Biochemist: The target is a DUF1016 domain-containing protein.

Target sequence: MNELSLQDLPEYQSFLVEAMQQITQSRIKAAYSVNRELIMLYWWLGEHIVTQQNTYGWGKSFVERFSLDLKKHYPDAKFGFSPQNLWYMRQFYLEYKDKPNLQQLVGEIPWSQNLLILSKIKDDNEKLYYLTAAKEQSWSRETLREQINSQAYQRHCLSEKNHNFKNTLPRDLAAQAQQSMKDVYMFDMLGITEPVVEAEIERRMVEKIKDVILELGYGFSFIGNQYRIVTPDSEYFIDLLFYHRKLQALVALELKRSKFKPEYAGKMNFYLNLLDDFVKEPHENPSIGIILCGDHSKFDVEYALRGIDKPVGVAGYQLTRDIPKQLRDALPDADQLEEKIMFELGLNNESQN

Starting minibinder: SNEEIFEKKIDIIYKLVVEIFEKNGYKLTEDDLEEIYFFTTETLKRKKEESGGSLDFDYEEVVENTIEQVLIYFYEKELRR

Structure prediction before any mutation:
């Protein structure tokens, strides 16, 4: 047919787009409803496991027996009724039964994400943060784990007190600067496992600048280290200088091994005055300073920044990351244990079929 | 100490579970390895609690339960694609 095909009509394409949007929204709504029902089921099971064990004293093997019986009656649903998952349902109920503000949120995220928060987070305010963030930002399990491991809650709690951006930048720019700054930077890529002088840390940051830029975050571009500023009367050197593409501003970074000291803020303010007067282009936003310290007190930072008229933030850094204790030593009997476990599980070498 | 012994048991079971999955054709990413370590640790914590703090429990059940949880993780990961 060579009459205008339906797919070429603008009004049909508009209808098609609307229809697909409605289908997508309806599917999302249904998925959330299924998730809520699953979480409610697991709550019910957890509650009743606890109450039955308390009432009848069914001992430590109850969860294992219950798992076997549920799997027998529901063979197609065996993934949900593992002994470990039933134990998680029990722990889930026990953890949240007296916490109605958290109960309102747990139904809004998947079970696997609830398990991470339940297992890794002890503080209720921290739980509230991760439950809220995972829901609002649609985090995957993997993203949630990475946010927990990088201490996103602790960074959130520190961010509003470790800078003066509200008082030194226009409101929208202050918000962007705050979002562009971490509370703690992880510099484990530098390979520093023992104490070194600040010059060595800086040198390795330059050697690993690509990885350092990734850790600093979106928008940072490296200009140089020991950046020289010449004035009519003297010369000065800034440890590291960056340009931030989204902030459209120079960012000076000073590294200190020691705990934060108030005089660091004064020195940074002086450098930002030099950058604003002698280095930045007239169209660029005010230059921003970040002081990296090994440790700092929120009180000392807050008071040191009270009279500073240039935008300054203070952050911590870590040179090492907590490493899981895998594969440190081969135990002498590990091969024998492995062989026995594999034989008893029916997973030994391909001869077991 | 008991804490040192417990952590050594985690490492042993983790290594065994990783080898079992690799021998069965799984290509494990760094994220997968972190999840295997997590489930190994959680299973051992449960067994320790069920034994009243004793470290003298059935390691075969630990391996079986850990493998089951990792298979659930892989199934859920595939569904998210």
């Amino acid at each position: 047919m060579n009459e205008l095909s339906l797919q070429d009509l603008p009004e049909y394409q508009s209808f098609l787009v609307e229809a697909m949007q409605q289908i997508t929204q309806s599917r999302i709504k249904a998925a959330y409803s299924v998730n809520r029902e699953l979480i409610m089921l697991y709550w019910w099971l957890g509650e009743h496991i606890v109450t039955q064990q308390n009432t009848y004293g069914w001992g430590k093997s109850f969860v294992e027996r219950f798992s076997l019986d549920l799997k027998k009656h529901y063979p197609d649903a065996k993934f949900g009724f593992s002994p470990q998952n039933l134990w998680y349902m029990r722990q889930f109920y026990l953890e949240y039964k007296d916490k109605p503000n958290l109960q309102q949120l747990v139904g809004e995220i998947p079970w696997s994400q609830n398990l991470l928060i339940l297992s890794k987070i002890k503080d209720d305010n921290e739980k509230l943060y991760y439950l809220t963030a995972a829901k609002e930002q649609s985090w995957s399990r993997e993203t949630l784990r990475e946010q927990i491991n990088s201490q996103a809650y602790q960074r959130h709690c520190l961010s509003e007190k470790n800078h003066n951006f509200k008082n030194t930048l226009p409101r929208d720019l202050a918000a962007q600067a705050q979002q562009s700054m971490k509370d703690v930077y992880m510099f484990d890529m530098l390979g520093i496992t023992e104490p070194v002088v600040e010059a060595e840390i800086e040198r390795r940051m330059v050697e690993k600048i690509k990885d350092v830029i990734l850790e600093l975050g979106y928008g940072f571009s490296f200009i140089g280290n020991q950046y020289r500023i010449v004035t009519p009367d003297s010369e000065y050197f800034i440890d590291l200088l960056f340009y931030h593409r989204k902030l459209q501003a120079l960012v000076a970074l000073e590294l200190k091994r020691s705990k934060f000291k108030p005089e660091y803020a004064g020195k940074m303010n002086f450098y930002l005055n030099l950058l604003d007067d002698f280095v930045k282009e007239p169209h660029e936003n005010p230059s921003i300073g970040i002081i990296l310290c090994g440790d700092h007190s929120k009180f000392d930072v807050e008071y040191a920044l009270r009279g500073i008229d240039k935008p300054v933030g203070v952050a911590g850094y870590q040179l090492t990351r907590d490493i899981p204790k895998q594969l440190r030593d081969a135990l002498p009997d590990a091969d024998q244990l492995e062989e026995k476990i594999m034989f008893e599980l029916g997973l030994n070498n391909e001869s077991q079929n | 100490s008991n804490e040192e012994i417990f952590e050594k048991k985690i490492d042993i079971i983790y290594k065994l579970v990783v080898e079992i999955f690799e021998k069965n054709g799984y290509k494990l990413t760094e994220d997968d390895l972190e999840e295997i370590y997590f489930f190994t640790t959680e299973t051992l914590k449960r067994k320790k609690e069920e034994s009243g703090g004793s470290l003298d429990f059935d390691y075969e059940e630990v391996v079986e339960n850990t493998i089951e949880q990792v298979l659930i993780y892989f199934y859920e990961k595939e569904l998210r694609r």

Structural biologist: All the structures are computed models, and the binding outcomes are predicted from them rather than measured.

Biochemist: What does Glu50→Tyr do to the binder?

Structural biologist: It ranks far worse. The glutamate, in helix 2, only grazes the target's Lys60 and Trp87, and with tyrosine the binder cannot be placed reliably. A bulky ring may fit this edge poorly. The starting design remains the template, the best so far on which each step builds.

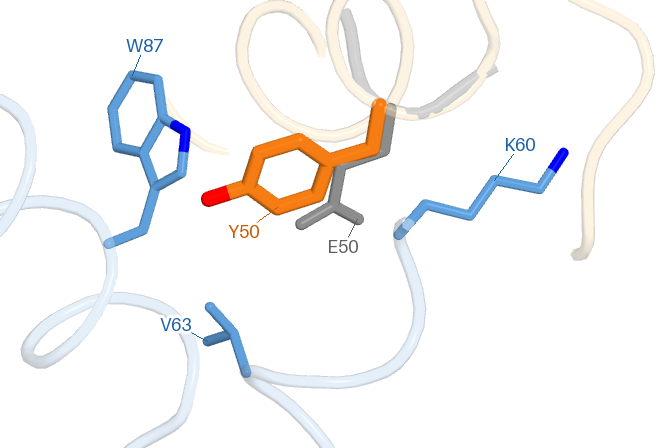
Glu50→Tyr on the earlier pose near target Lys60, Val63 and Trp87, with the old side chain gray, the new one orange and target residues blue. Here and below, any dashes link polar atoms that lie close in one sampled model; only those that persist from model to model count as bonds in the text.

Biochemist: And Glu42→Asp, in the same helix?

Structural biologist: A predicted gain. Glutamate rests against the target's Tyr88 and hydrogen-bonds to Ser119. Aspartate keeps those contacts and adds a hydrogen bond to Tyr88 and a backbone one to Gln84, while the binder's Phe39 settles against Tyr88. The fuller polar network probably helps, and Asp42 enters the template.

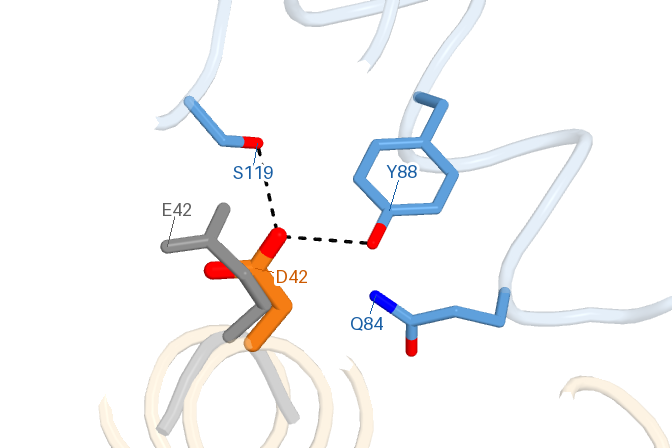
Glu42→Asp with target Gln84, Tyr88 and Ser119.

Biochemist: What about Glu7→Leu, in helix 1?

Structural biologist: That ranks worse, so Glu7 stays. The pose shifts, but neither side chain touches the target consistently, and the contacts don't explain the loss.

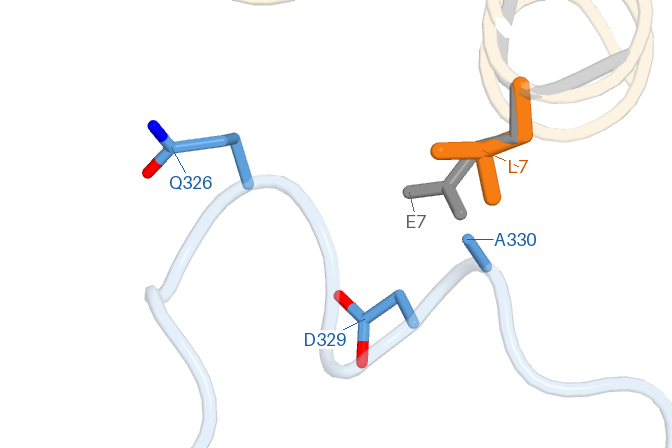
Glu7→Leu in the new pose, with target Gln326, Asp329 and Ala330.

Biochemist: How does Glu68→Arg fare, in helix 3?

Structural biologist: It brings a large predicted loss and is dropped. The glutamate forms a salt bridge with the target's Lys71 and lies against Ser82, whereas the arginine variant has no dependable pose. Putting a long, positive side chain beside that lysine is a likely cause.

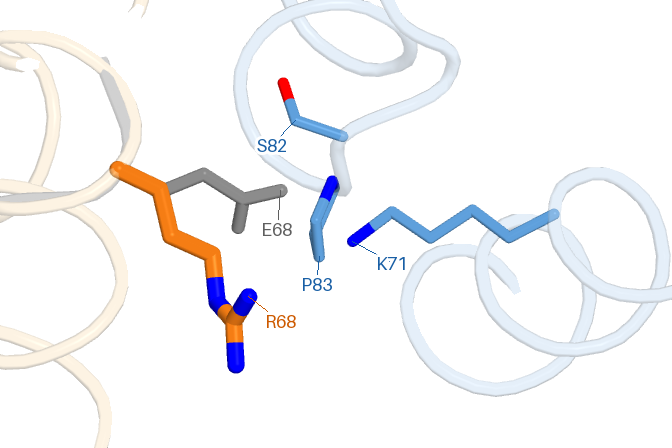
Glu68→Arg on the earlier pose, with target Lys71, Ser82 and Pro83.

Biochemist: And Glu64→Asp, also in the binder's helix 3?

Structural biologist: It ranks far worse, and the template stands. This glutamate has no stable contact with the target, yet shortening it leaves no convincing model of the complex. The contacts offer no reason.

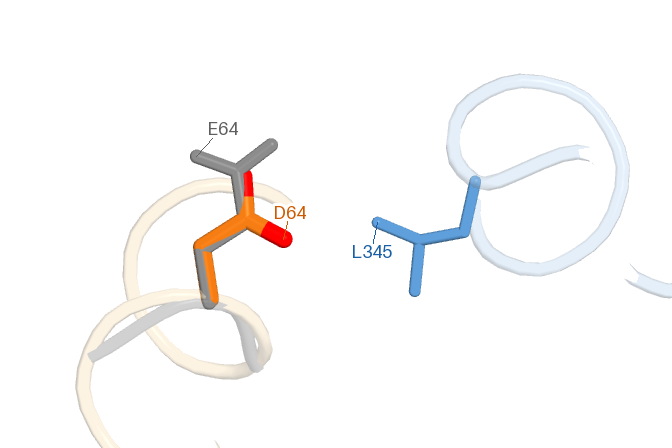
The binder's Glu64→Asp on the earlier pose, with target Leu345.

Biochemist: What happens with Arg46→Lys, in helix 2?

Structural biologist: The predicted loss is large. Arginine makes a salt bridge with the target's Glu64, hydrogen-bonds to Gln84 and lies against Pro83, Gln84 and Trp87. Lysine keeps the charge, but the binder's placement becomes uncertain. That suggests arginine's reach and flat guanidinium group matter, and Arg46 stays.

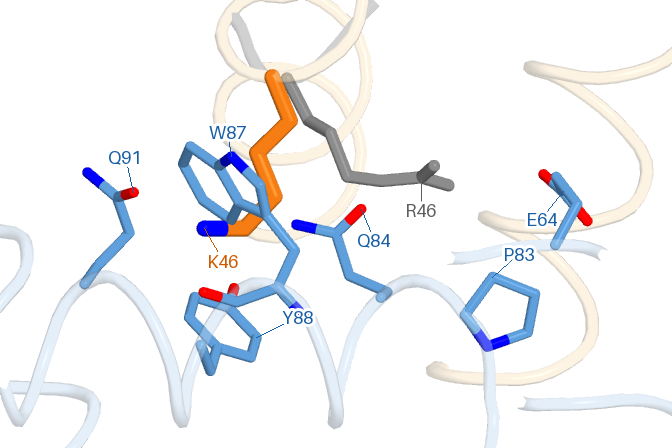
Arg46→Lys on the earlier pose, with target residues including Glu64, Pro83, Gln84 and Trp87.

Biochemist: What does Asp42→Gly give?

Structural biologist: It ranks worse and is set aside. Glycine retains the backbone hydrogen bond to the target's Gln84 but has no side chain for Tyr88 and Ser119, which probably explains the loss. The pose also moves, bringing the binder's Glu50 against target Lys60.

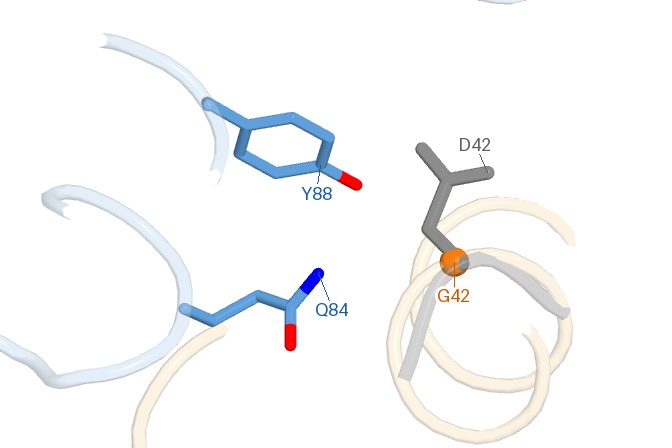
Asp42→Gly in the new pose, with target Gln84 and Tyr88.

Biochemist: And Gln69→Met, in helix 3?

Structural biologist: This step ranks better. Glutamine hydrogen-bonds to the target's Ser82 and touches Gln84. Methionine gives up that bond and spreads across Gln84, Asn85 and Tyr88, so flexible, nonpolar packing seems to suit this patch. As the pose shifts, binder Asp31 leans on target Glu142 instead of Arg145, and binder Glu49 loses a hydrogen bond to target Trp87. Met69 is carried forward.

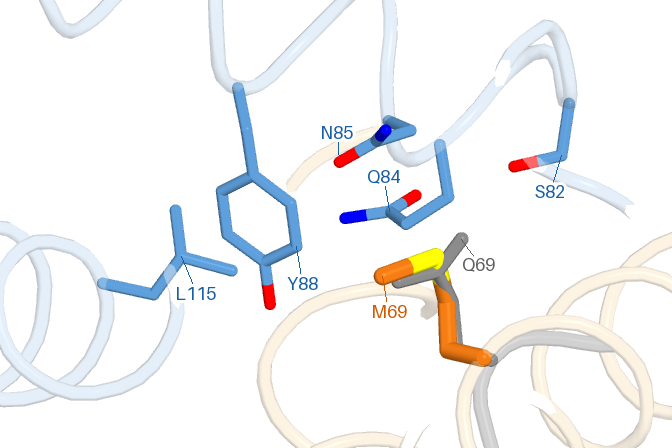
Gln69→Met in the new pose, with target Ser82, Gln84, Asn85, Tyr88 and Leu115.

Biochemist: What about Arg81→Gln, at the binder's C-terminus?

Structural biologist: It is a predicted gain, and Gln81 joins the template. Neither residue has a lasting contact with the target, so the interface doesn't account for it.

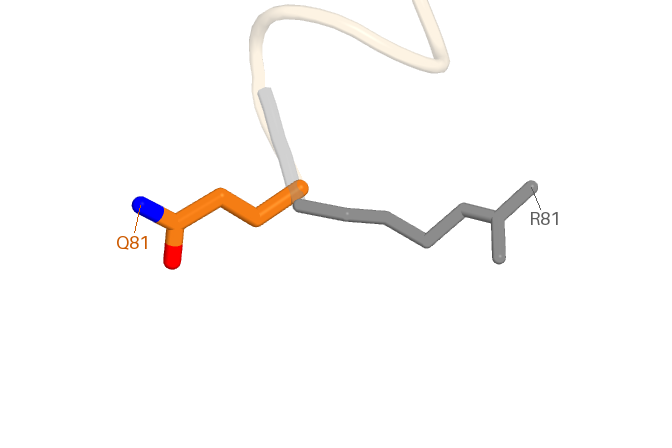
Arg81→Gln in the new pose, with no target residue close enough to draw.

Biochemist: How does Asn65→Asp + Glu68→Asp do, in helix 3?

Structural biologist: The pair ranks better and becomes the template. Asn65 touches the target's Pro83; Asp65 also lies against Gln84 and hydrogen-bonds to its backbone. Asp68 loses the salt bridge to target Lys71 but stays against Phe79 and Ser82, adding hydrogen bonds to the Gly80 and Ser82 backbone and the Ser82 side chain. A short carboxylate plausibly suits this loop's hydrogen-bond donors, though neither substitution is tested alone here.

The pose shifts too. Binder Phe38 reaches target Arg141, binder Ile72 meets target Gly80 and Asn85, and binder Arg46 loses its salt bridge.

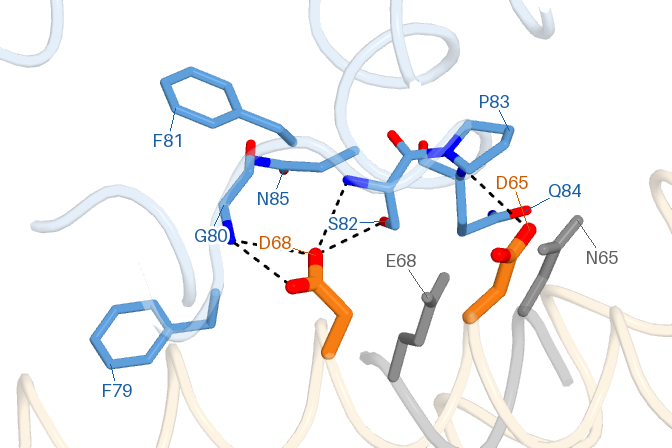
Asn65→Asp + Glu68→Asp with the target stretch from Phe79 to Asn85.

Biochemist: And Phe39→Glu, in helix 2?

Structural biologist: A large predicted loss. The ring sits against the target's Tyr88 and Arg141, and glutamate trades that packing for a salt bridge to Arg141. The binder moves and picks up contacts elsewhere, but its Asp65 loses the bond to target Gln84 and its Ile72 leaves target Gly80 and Asn85. Charge pairing apparently cannot replace the ring, so Phe39 stays.

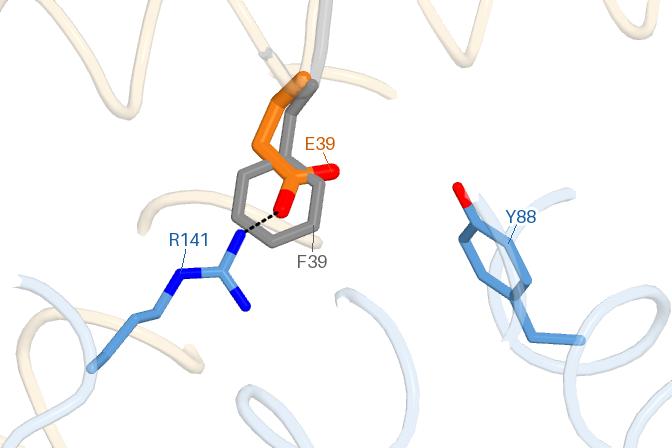
Phe39→Glu in the new pose, with target Tyr88 and Arg141.

Biochemist: What comes of Asp42→Glu + Asp65→Asn + Tyr75→His?

Structural biologist: Together they rank better, and all are carried forward. In helix 3, His75 keeps tyrosine's contact with the target's Phe79 and also touches and hydrogen-bonds to Glu344. Glu42 loses aspartate's packing against target Tyr88 but keeps the hydrogen bonds to Tyr88 and Ser119. Asn65 holds target Gln84 while releasing Pro83, and binder Arg46 regains its salt bridge. The reach to Glu344 may help, but no single substitution can take the credit.

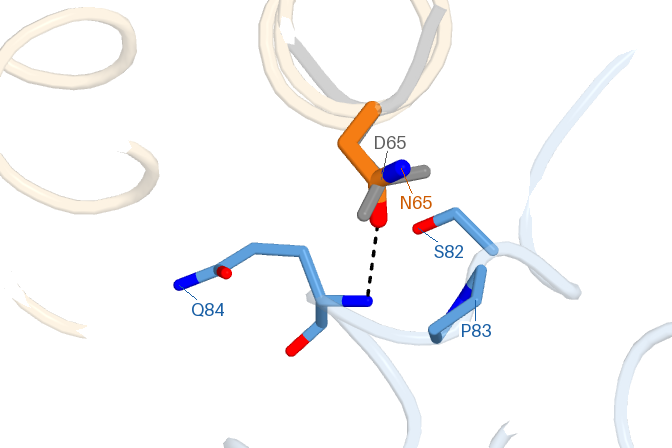
Asp65→Asn in the new pose, with target Ser82, Pro83 and Gln84.

Biochemist: And Asn65→Asp by itself?

Structural biologist: It ranks about the same, so the template keeps Asn65. Aspartate stays against the target's Gln84 and adds Pro83, but lacks the hydrogen bond to the Gln84 backbone. Either small polar residue seems acceptable.

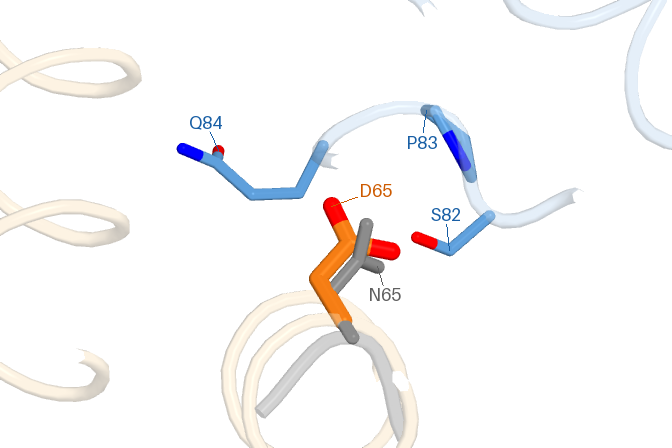
Asn65→Asp with target Ser82, Pro83 and Gln84.

Biochemist: What about Asp31→Glu + Glu61→Lys, in helices 2 and 3?

Structural biologist: That step ranks far worse and is discarded. Asp31 forms a salt bridge with the target's Arg145, despite the nearby acids Glu142 and Glu146. Glu31 loses the bridge while staying against Glu142. Lys61 removes a like-charge pairing with target Glu64 but hardly reaches it. In the shifted pose, binder Glu34 pairs with target Arg145, while binder Arg46 loses its salt bridge and binder Phe38 leaves target Arg141. The lost contacts may be responsible, but the two substitutions cannot be separated.

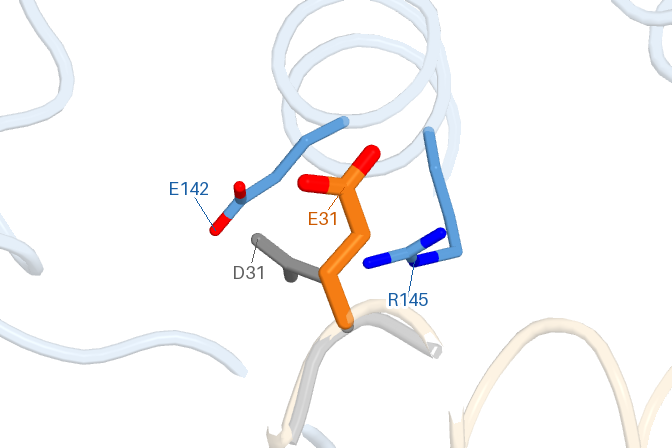
Asp31→Glu in the new pose, with target Glu142 and Arg145.

Biochemist: And Lys8→Glu + Asn65→Asp + Glu78→Ala?

Structural biologist: The ranking is essentially unchanged, and the template stands. Positions 8 and 78, in helices 1 and 3, make no consistent target contact before or after. Asp65 adds the target's Pro83 and keeps the bond to the Gln84 backbone, while binder Arg46 loses its salt bridge.

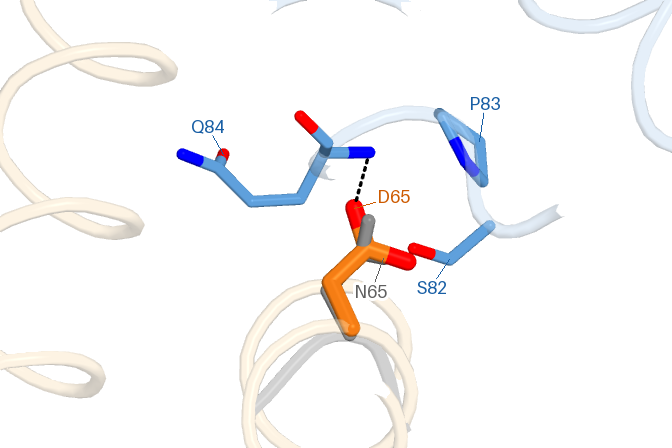
Asn65→Asp beside target Ser82, Pro83 and Gln84.

Biochemist: Which design is best overall?

Structural biologist: The current template, which ranks far better than the start and has a confidently predicted interface. It carries Glu68→Asp + Gln69→Met + Tyr75→His + Arg81→Gln, with positions 42 and 65 back at their original residues.

Final sequence: SNEEIFEKKIDIIYKLVVEIFEKNGYKLTEDDLEEIYFFTTETLKRKKEESGGSLDFDYEEVVENTIDMVLIYFHEKELRQ

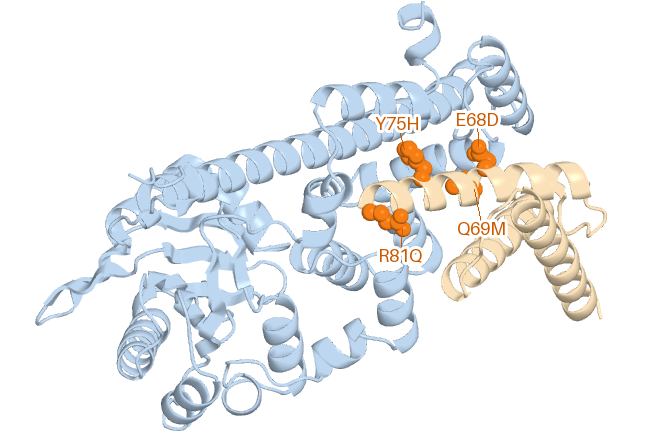
The final complex, with the target pale blue, the binder pale orange and side chains that differ from the start as orange spheres.

Biochemist: So what does this target want from a binder?

Structural biologist: The predictions favor an interface carried by helices 2 and 3. On helix 2, they favor an aromatic ring at 39 against the target's Tyr88 and Arg141, an acid at 42 bonding to Tyr88 and Ser119, and arginine at 46 beside Gln84 and Trp87. The models also show binder Phe38 covering target Leu116, and binder Asp31 and Glu35 pairing with target Arg145, though none of these is varied alone.

On helix 3, they favor asparagine or aspartate at 65 and methionine at 69, both against the target's Gln84. Aspartate at 68 fits the target loop around Ser82, and histidine at 75 spans Phe79 and Glu344, though both come from combined steps.

They argue against glutamate at 39, glycine at 42, lysine at 46, tyrosine at 50, arginine at 68, and Glu31 together with Lys61. Leucine at 7 and aspartate at 64 also rank worse, so even binder positions without a steady target contact need care.